The target is 3-deoxy-manno-octulosonate cytidylyltransferase from Flavobacteriales, an enzyme that activates the sugar Kdo for lipopolysaccharide synthesis. The site considered here combines strand residues with neighbouring helices and loops, and offers both nonpolar and charged side chains.

Target sequence: MKTIALIPARLESERFPNKLLKKINGIPIILKTYRSAIDTKLFDEVYVVSANSEILDLIVSEGGLVSKSLKNHSSGTDRIAEAAVNIDHHIVVNLQGDEPFINKDAISDLINSFKDPNVQIASLMTKFKSFDEINNPNNVKVIVDNNSNAIYFSRLPIPYGSNKVQDYNRHIGVYAFLKDSLIDFSKLERSKLEMIESLEGNRIVENSKKIKMISTSFHGISIDTPEDLLNAKKFSSQND

Starting sequence of the 71-residue minibinder: MESSVYIKPQPDNRARIIINMGPDDDEAWLRRTIREAIELLMRLAGAKRARYRVRRFGPGGRQVIVDVELF

Co-folded model of the target and the binder:
């Protein structure tokens, strides 16, 4: 099955303006993310989706494929759905532009879940290391049914009442879709619990659609603040 | 429904631009969109001129392919 990666990228950020052009050891964050996706060798094509000419120039100068976004969307997933409509593919992986350290094994497991014909949407989850992480509302918790389909995503510690760290699953915000499922997602309005929690995955579950959660040991590094960038530089120096 | 523009660099100073026109996009928008994409390609290749061909497909000719050679 033909599999593509779409990397939504924009420079507008309240917390960290122009962060995707900031550099980790001489390499802009978005370029490092793009190269990380290419280096997995898991994708037939990798597109960067952006309205920002600086981002488009950078990717095109590397010989990379771009989709120029011309309109504002309420979420990155809505943006990539419109970009994907006219690309010949079966599976779309939505990768975050600010997560430059992509784990090949996790993405491979995500893609391979589509060998089951009942899987139309999939994402990743991992274990927490501590209750401090579980209690942090910036870390998303997901509860799953007996088939590992998501029941609900919340910023609160769910399930209630456990004193065991291993009873909690951390959502990693990488999604994969069959093409038709991504297009169907783009037709759904933002849902009530999605808006309250600020968690896009709830749009899927609120509309009674399945999202298969794939377990991984990978945690990733997201760059949301200048302090995150400093930590990413340390990580890159130690693991590059 | 939404407008899309894909730029695909190719070997030998060539590229393909794939444009889908949204319902509110007119011919002036299309001309600007093509010009901007070609200007980007020329700048990055250090080219002095471009030759390109426009082909249109689908209802209302709203699916557009532009094949570009850079010199």
């Amino acid at each position: 099955m033909k599999t593509i990666a779409l990397i939504p990228a924009r420079l507008e950020s309240e917390r960290f303006p122009n962060k995707l052009l900031k550099k980790i050891n001489g390499i802009p964050i978005i370029l490092k993310t793009y190269r990380s996706a290419i280096d997995t060798k898991l994708f037939d094509e990798v597109y960067v989706v952006s309205a920002n000419s600086e981002i488009l120039d950078l990717i095109v100068s590397e010989g990379g494929l771009v989709s120029k976004s011309l309109k504002n969307h309420s979420s990155g997933t809505d943006r990539i759905a419109e970009a994907a409509v006219n690309i010949d593919h079966h599976i779309v992986v939505n990768l975050q532009g600010d997560e430059p350290f992509i784990n090949k094994d996790a993405i491979s497991d995500l893609i391979n879940s589509f060998k089951d014909p009942n899987v139309q949407i999939a994402s990743l989850m991992t274990k927490f290391k501590s209750f401090d992480e579980i209690n942090n509302p910036n870390n998303v918790k997901v509860i799953v049914d007996n088939n590992s389909n998501a029941i609900y995503f919340s910023r609160l510690p769910i399930p209630y009442g456990s004193n065991k760290v291993q009873d909690y699953n951390r959502h990693i915000g990488v999604y994969a879709f069959l093409k038709d499922s991504l297009i169907d997602f783009s037709k759904l309005e933002r849902s009530k619990l999605e808006m309250i929690e600020s968690l896009e995955g709830n749009r899927i579950v609120e509309n009674s659609k399945k999202i298969k959660m794939i377990s991984t040991s990978f945690h990733g590094i997201s760059i949301d603040t200048p302090e995150d960038l400093l930590n990413a530089k340390k990580f890159s120096s130690q693991n590059d | 429904m939404e407008s899309s523009v894909y730029i695909k660099p190719q070997p030998d100073n060539r590229a393909r631009i794939i444009i889908n026109m949204g319902p509110d996009d007119d011919e002036a928008w299309l001309r600007r969109t093509i010009r901007e994409a070609i200007e980007l390609l020329m700048r990055l290749a250090g080219a002095k001129r471009a030759r390109y061909r426009v082909r249109r497909f689908g209802p209302g000719g709203r699916q557009v392919i532009v094949d570009v050679e850079l010199f």

Everything said here about binding, structures and outcomes alike, comes from computational prediction and not from measurement. Each round makes one or more substitutions in the reference, meaning the best binder so far, and compares the variant with it.

Q: E2L replaces Glu2, in the binder's N-terminal loop, with leucine. The starting design has no reliable placement on the target, so this glutamate has no assignable partners. How does the variant fare?

A: It scores below the reference and is set aside. Trading a negative charge for a nonpolar group leaves the placement uncertain, so contacts cannot explain the drop.

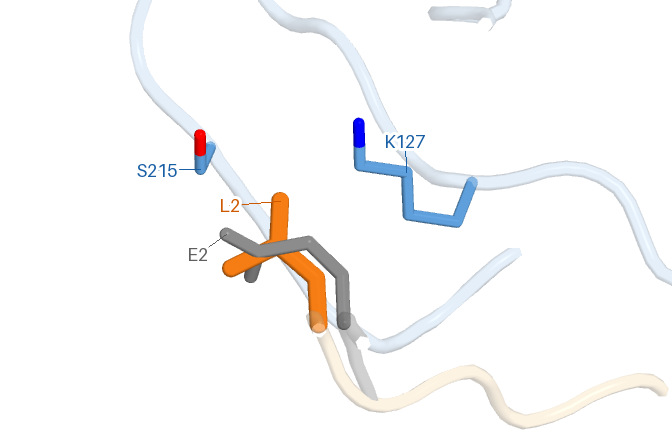
E2L near target Lys127 and Ser215, with the old binder laid onto the new pose, the old side chain in gray, the new one in orange and target residues in blue. The close-ups each come from a single predicted structure, whose polar contacts are dashed; the text goes by what most predictions agree on, which may be fewer bonds.

Q: Y6L and K8I put aliphatic side chains in the binder's first strand, where Tyr6 and Lys8 have no dependable contacts in the starting model. What is the effect?

A: The pair is predicted to be damaging and is dropped. No trustworthy pose emerges, and the cost of losing the aromatic ring cannot be separated from that of losing the charge.

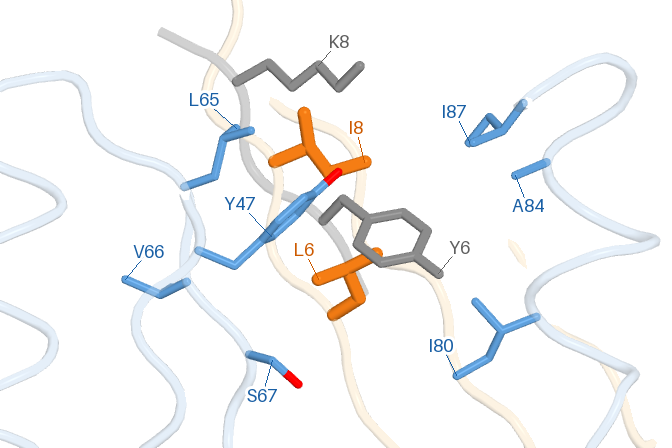
Y6L and K8I, with target residues including Tyr47, Leu65, Ser67 and Ile87.

Q: I7V shortens binder Ile7, while K8H gives its neighbour an imidazole ring. Neither original first-strand residue has a defined partner. Where does this variant rank?

A: It scores below the reference, which stays as it is. The binder's position is still unresolved, and either substitution could be responsible.

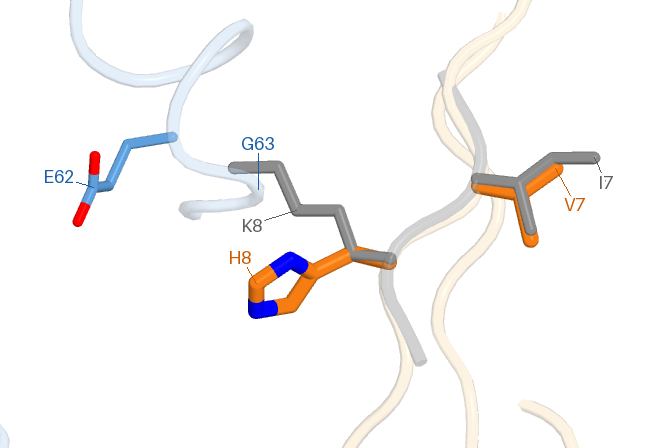
I7V and K8H near target Glu62 and Gly63, with the old binder laid onto the new pose.

Q: K8G removes the side chain of binder Lys8, whose contacts are likewise undefined. What follows?

A: The variant scores below the reference and has no reliable pose. Glycine tends to destabilize strands, but the variants carrying isoleucine or histidine here also fall short, so lysine's reach or charge may be useful in itself.

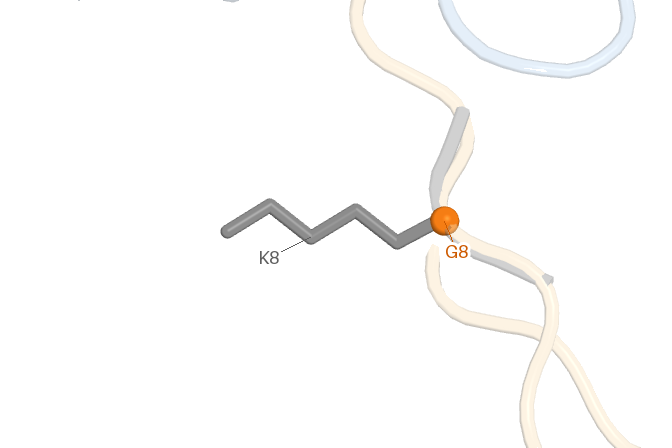
K8G, with the old binder laid onto the new pose and no target residue near enough to draw.

Q: N20Y exchanges a small amide for an aromatic ring in the binder's second strand. Asn20 has no contacts that can be trusted. How does tyrosine compare?

A: It scores far above the reference, and N20Y is carried forward. The binder now has a well-defined pose, in which its Tyr20 rests against Asn86 in a target loop. The broad ring probably supplies a packing surface that asparagine lacks, helping to settle the binder in one place.

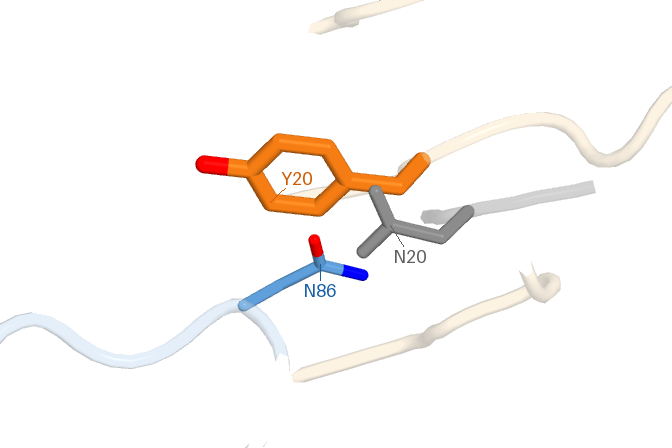
N20Y beside target Asn86.

Q: I7R and L40H make two nonpolar binder positions polar. Ile7 lies against target Val66 and shares a backbone hydrogen bond with it, while Leu40, in the helix, leans on target Val60. What happens?

A: Together they are predicted to be highly damaging, and the N20Y design remains the reference. The defined pose is lost. Arginine and histidine are plausibly poor partners for the target's valines, though this round cannot apportion the blame.

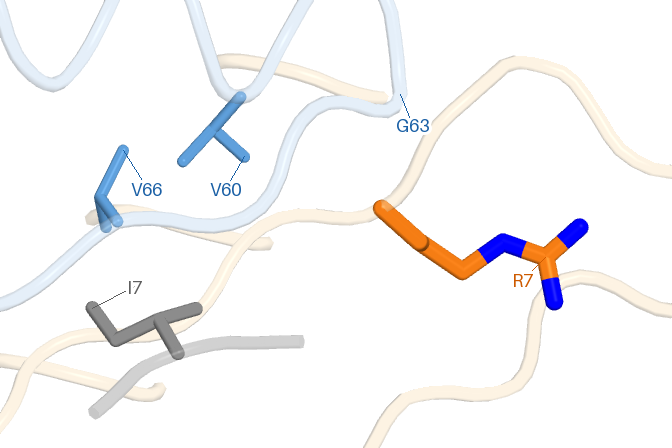
I7R with target Val60, Gly63 and Val66, the variant overlaid on the earlier pose.

Q: S3F enlarges binder Ser3, a loop residue that just grazes target Leu70 and Glu82. P9S replaces first-strand Pro9, which nestles against target Val60, Gly63, Gly64 and Leu65. How does the pair do?

A: It scores far below the reference and cannot be placed with confidence. Serine may fail to reproduce proline's rigid, nonpolar fit against the target loop, or phenylalanine may be too bulky for its position.

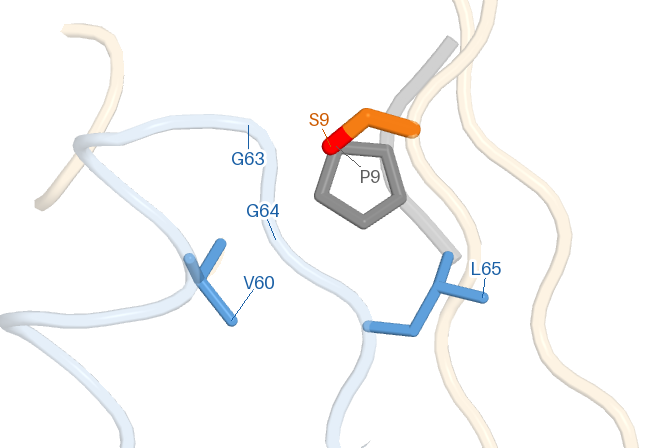
P9S with target Val60, Gly63, Gly64 and Leu65, the variant overlaid on the earlier pose.

Q: I7R is now made alone, at the binder residue that pairs with and packs against target Val66. What is the result?

A: This substitution is predicted to be severely damaging even without L40H, and the pose again becomes uncertain. Arginine can form the same backbone hydrogen bond in principle, so the likely trouble is a long, charged side chain in a nonpolar setting.

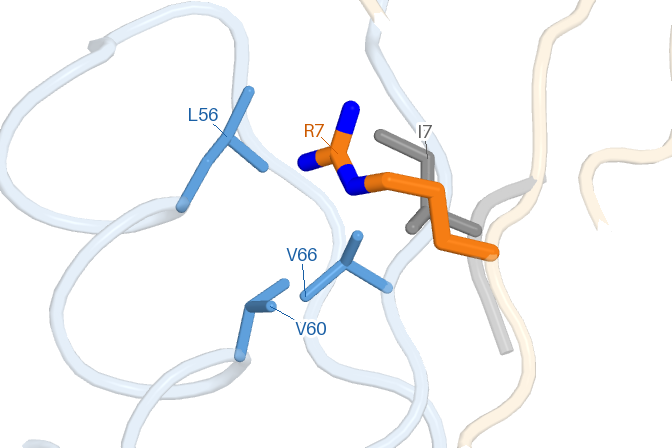
I7R with target Leu56, Val60 and Val66, the variant overlaid on the earlier pose.

Q: M1R puts a charged side chain at the binder's first residue, where Met1 only brushes target Asn86. How does it rank?

A: The variant scores far below the reference, with no dependable placement. Such a light original contact does not explain so large a fall.

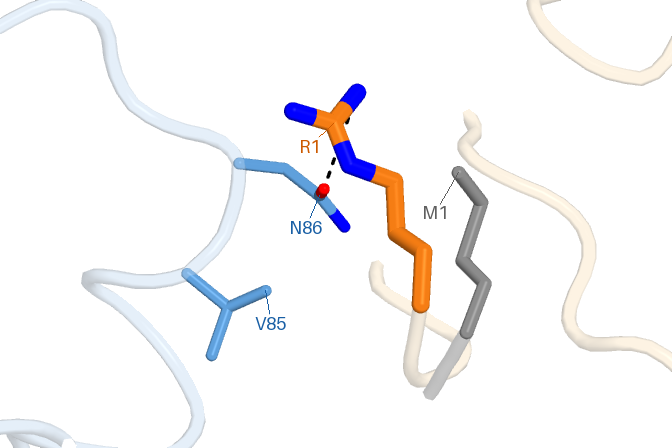
M1R near target Val85 and Asn86.

Q: P9V puts valine in place of binder Pro9, which fits against target Val60, Gly63, Gly64 and Leu65. L41A shortens Leu41, a binder helix residue in slight contact with target Val60. What do the two do together?

A: They are predicted to be strongly damaging, and the reference is unchanged. The variant has no reliable pose. Valine is nonpolar too, so this result, alongside the P9S variant, hints that proline's ring shape matters. However, L41A could also contribute, perhaps by loosening the binder's own core.

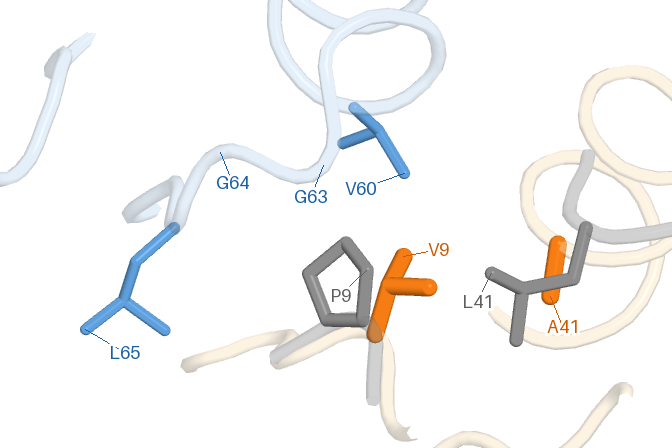
P9V and L41A with target Val60, Gly63, Gly64 and Leu65.

Q: S4N swaps one polar side chain for another in the binder's first strand. Ser4 both hydrogen-bonds to target Asn86 and packs against it. What does asparagine do here?

A: It is predicted to be very damaging and is not kept. Binder Asn4 retains a hydrogen bond to target Asn86 but loses the packing, and binder Val5 loses its contact with target Leu70. The larger side chain may push this end of the strand out of its close fit.

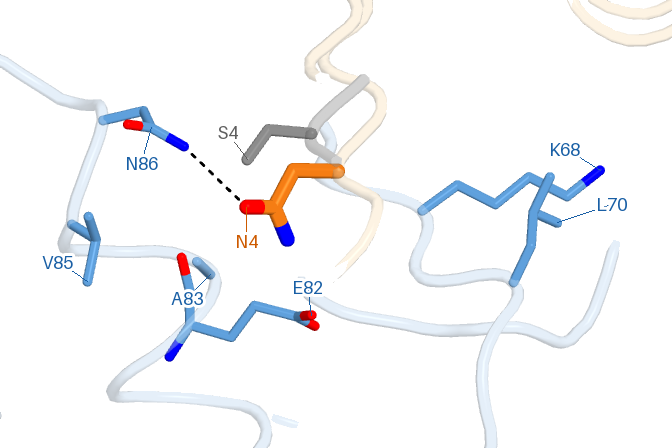
S4N among target residues including Leu70, Glu82, Val85 and Asn86.

Q: T33M places methionine in the binder's helix, where Thr33 makes no consistent contact with the target. What is the outcome?

A: The substitution is predicted to be advantageous and joins N20Y in the reference. Met33 makes glancing contact with target Lys68 and Leu70. Its longer reach may add a little nonpolar surface to the interface, and methionine also generally suits a helix better than beta-branched threonine does.

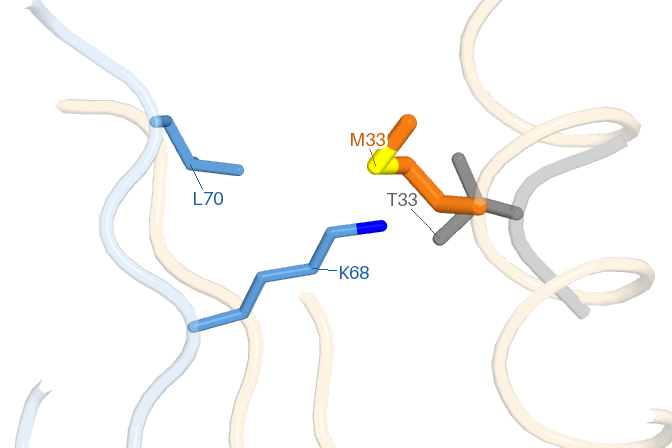
T33M near target Lys68 and Leu70.

Q: S3L introduces leucine at binder Ser3, still in only faint contact with target Leu70 and Glu82. How does this variant compare?

A: It scores far below the reference, and its pose is unresolved. Both variants with a large nonpolar residue here fare badly, which suggests that the loop needs something small or polar. The sparse contacts do not show why.

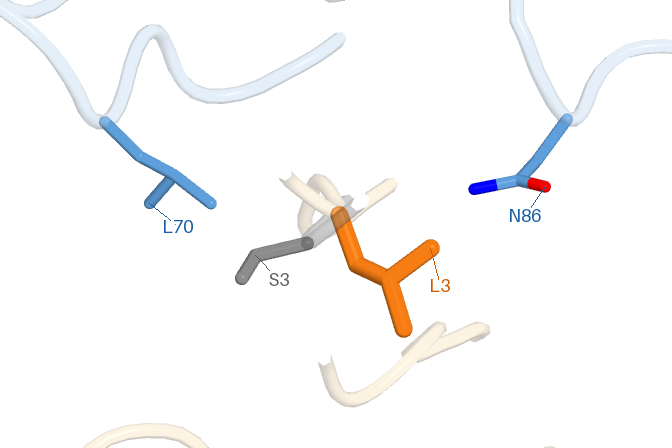
S3L with target Leu70 and Asn86, the variant overlaid on the earlier pose.

Q: I7V, on its own this time, trims a carbon from binder Ile7, the backbone partner and packing neighbour of target Val66. What is the effect?

A: Valine is predicted to be highly damaging, and the variant has no reliable placement. Since valine is well suited to strands, lost side-chain volume is the likelier cause. Taken with I7R, this suggests that the position needs both the size and the nonpolar character of isoleucine.

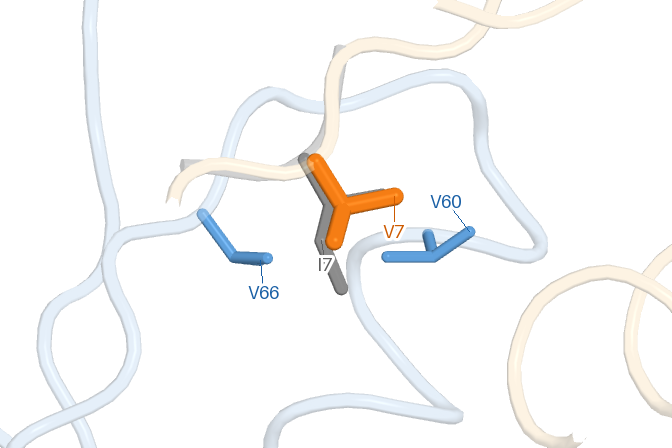
I7V with target Val60 and Val66, the variant overlaid on the earlier pose.

Q: Y6L is made alone. Binder Tyr6 sits against target Tyr47, Ser67, Ala83, Asn86 and Ile87, and hydrogen-bonds to the backbone of Ala83 and Asn86. How does leucine fare?

A: It scores below the reference, so tyrosine stays. Leu6 keeps only the packing with target Ser67 and Ile87. Binder Tyr20 gains a hydrogen bond to the backbone of target Asn86, but binder Ser4 stops packing against that residue, and binder Val5 no longer packs against target Lys68 and Leu70. Lacking both ring and hydroxyl, leucine probably anchors the strand less well.

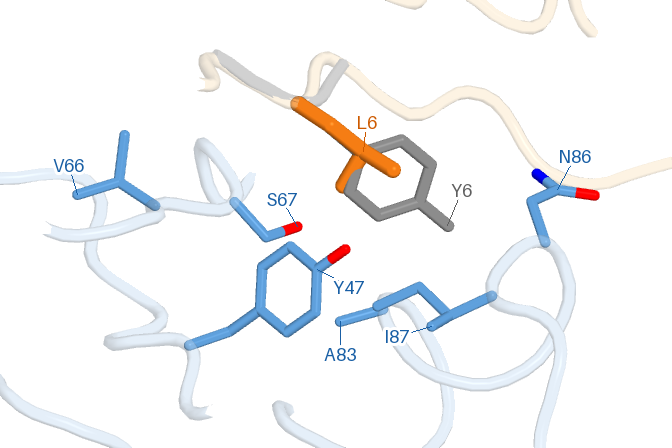
Y6L among target Tyr47, Val66, Ser67, Ala83, Asn86 and Ile87.

Q: L40Y and L44K alter one face of the binder's helix. Leu40 meets target Val60, and Leu44 lies against target Asp57, Val60 and Ser61. Where does the pair rank?

A: It scores far below the reference and loses the defined pose. Although lysine could in principle pair with target Asp57, both substitutions bring polar groups toward target Val60, and tyrosine adds bulk. Either could disturb the fit between the helices.

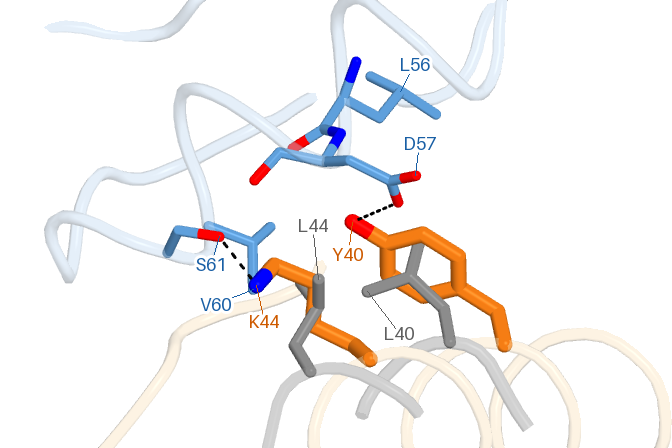
L40Y and L44K with target Leu56, Asp57, Val60 and Ser61, the variant overlaid on the earlier pose.

Q: I34R and L44V also fall in the binder's helix. Ile34 has no persistent target contact, whereas Leu44 touches target Asp57, Val60 and Ser61. What happens?

A: The combination is predicted to be strongly advantageous and becomes the reference. Arg34 makes no lasting target contact either, Val44 keeps the same partners, and binder Leu40 now also reaches target Leu56. The smaller valine may let the helices sit closer, while arginine may suit the binder's own surface. Neither is tested alone, so the credit belongs to the pair.

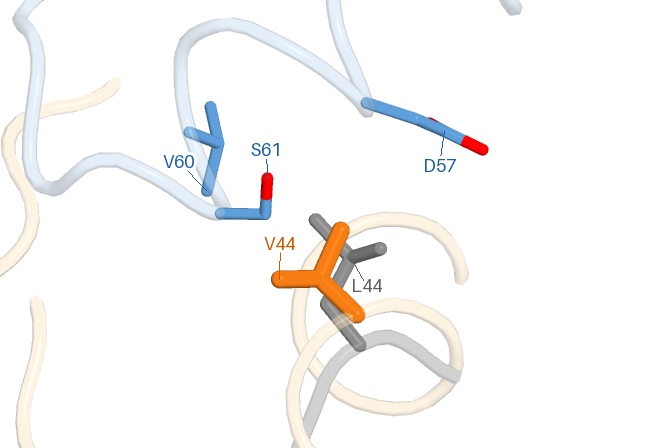
L44V against target Asp57, Val60 and Ser61.

The best design overall carries N20Y, T33M, I34R and L44V. It scores far above the starting design, and its interface is predicted with confidence.

Final sequence: MESSVYIKPQPDNRARIIIYMGPDDDEAWLRRMRREAIELLMRVAGAKRARYRVRRFGPGGRQVIVDVELF

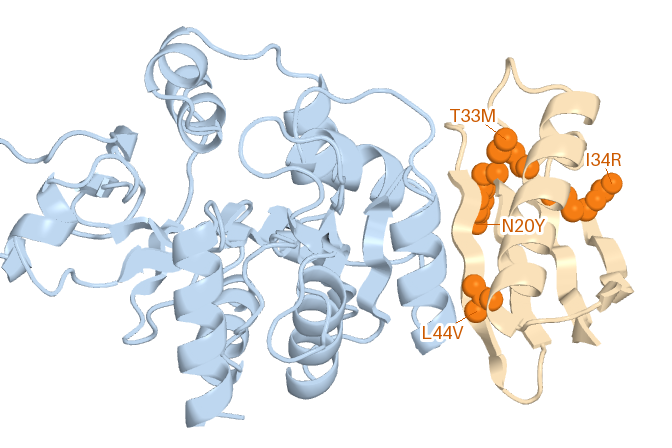
The whole final complex, with the target in pale blue, the binder in pale orange and the side chains that differ from the start as orange spheres.

The predictions favor a binder whose first strand pairs with a target strand, through backbone hydrogen bonds from binder Val5 to target Lys68 and from binder Ile7 to target Val66. Along that strand they prefer a small polar serine at position 4, a tyrosine at 6 that both packs and hydrogen-bonds, and isoleucine at 7. Binder Lys8 forms a salt bridge with target Glu45 and a hydrogen bond with target Tyr47, while binder Pro9, never varied alone, fits against the target loop from Gly63 to Leu65. On the second strand, tyrosine at position 20 is favored against target Asn86.

On the binder's helix, the predictions favor aliphatic side chains around target Val60, as Leu40 and Val44 provide, along with methionine at 33 and, in company with Val44, arginine at 34. Further modelled salt bridges link binder Glu2 to target Lys71, binder Glu36 to target Lys68 and binder Arg43 to target Asp57, though the latter two are untested.

The predictions argue against arginine at binder position 1, leucine at 2 or 6, large nonpolar residues at 3, asparagine at 4, a charged or shorter side chain at 7, glycine at 8, and the pairing of tyrosine at 40 with lysine at 44.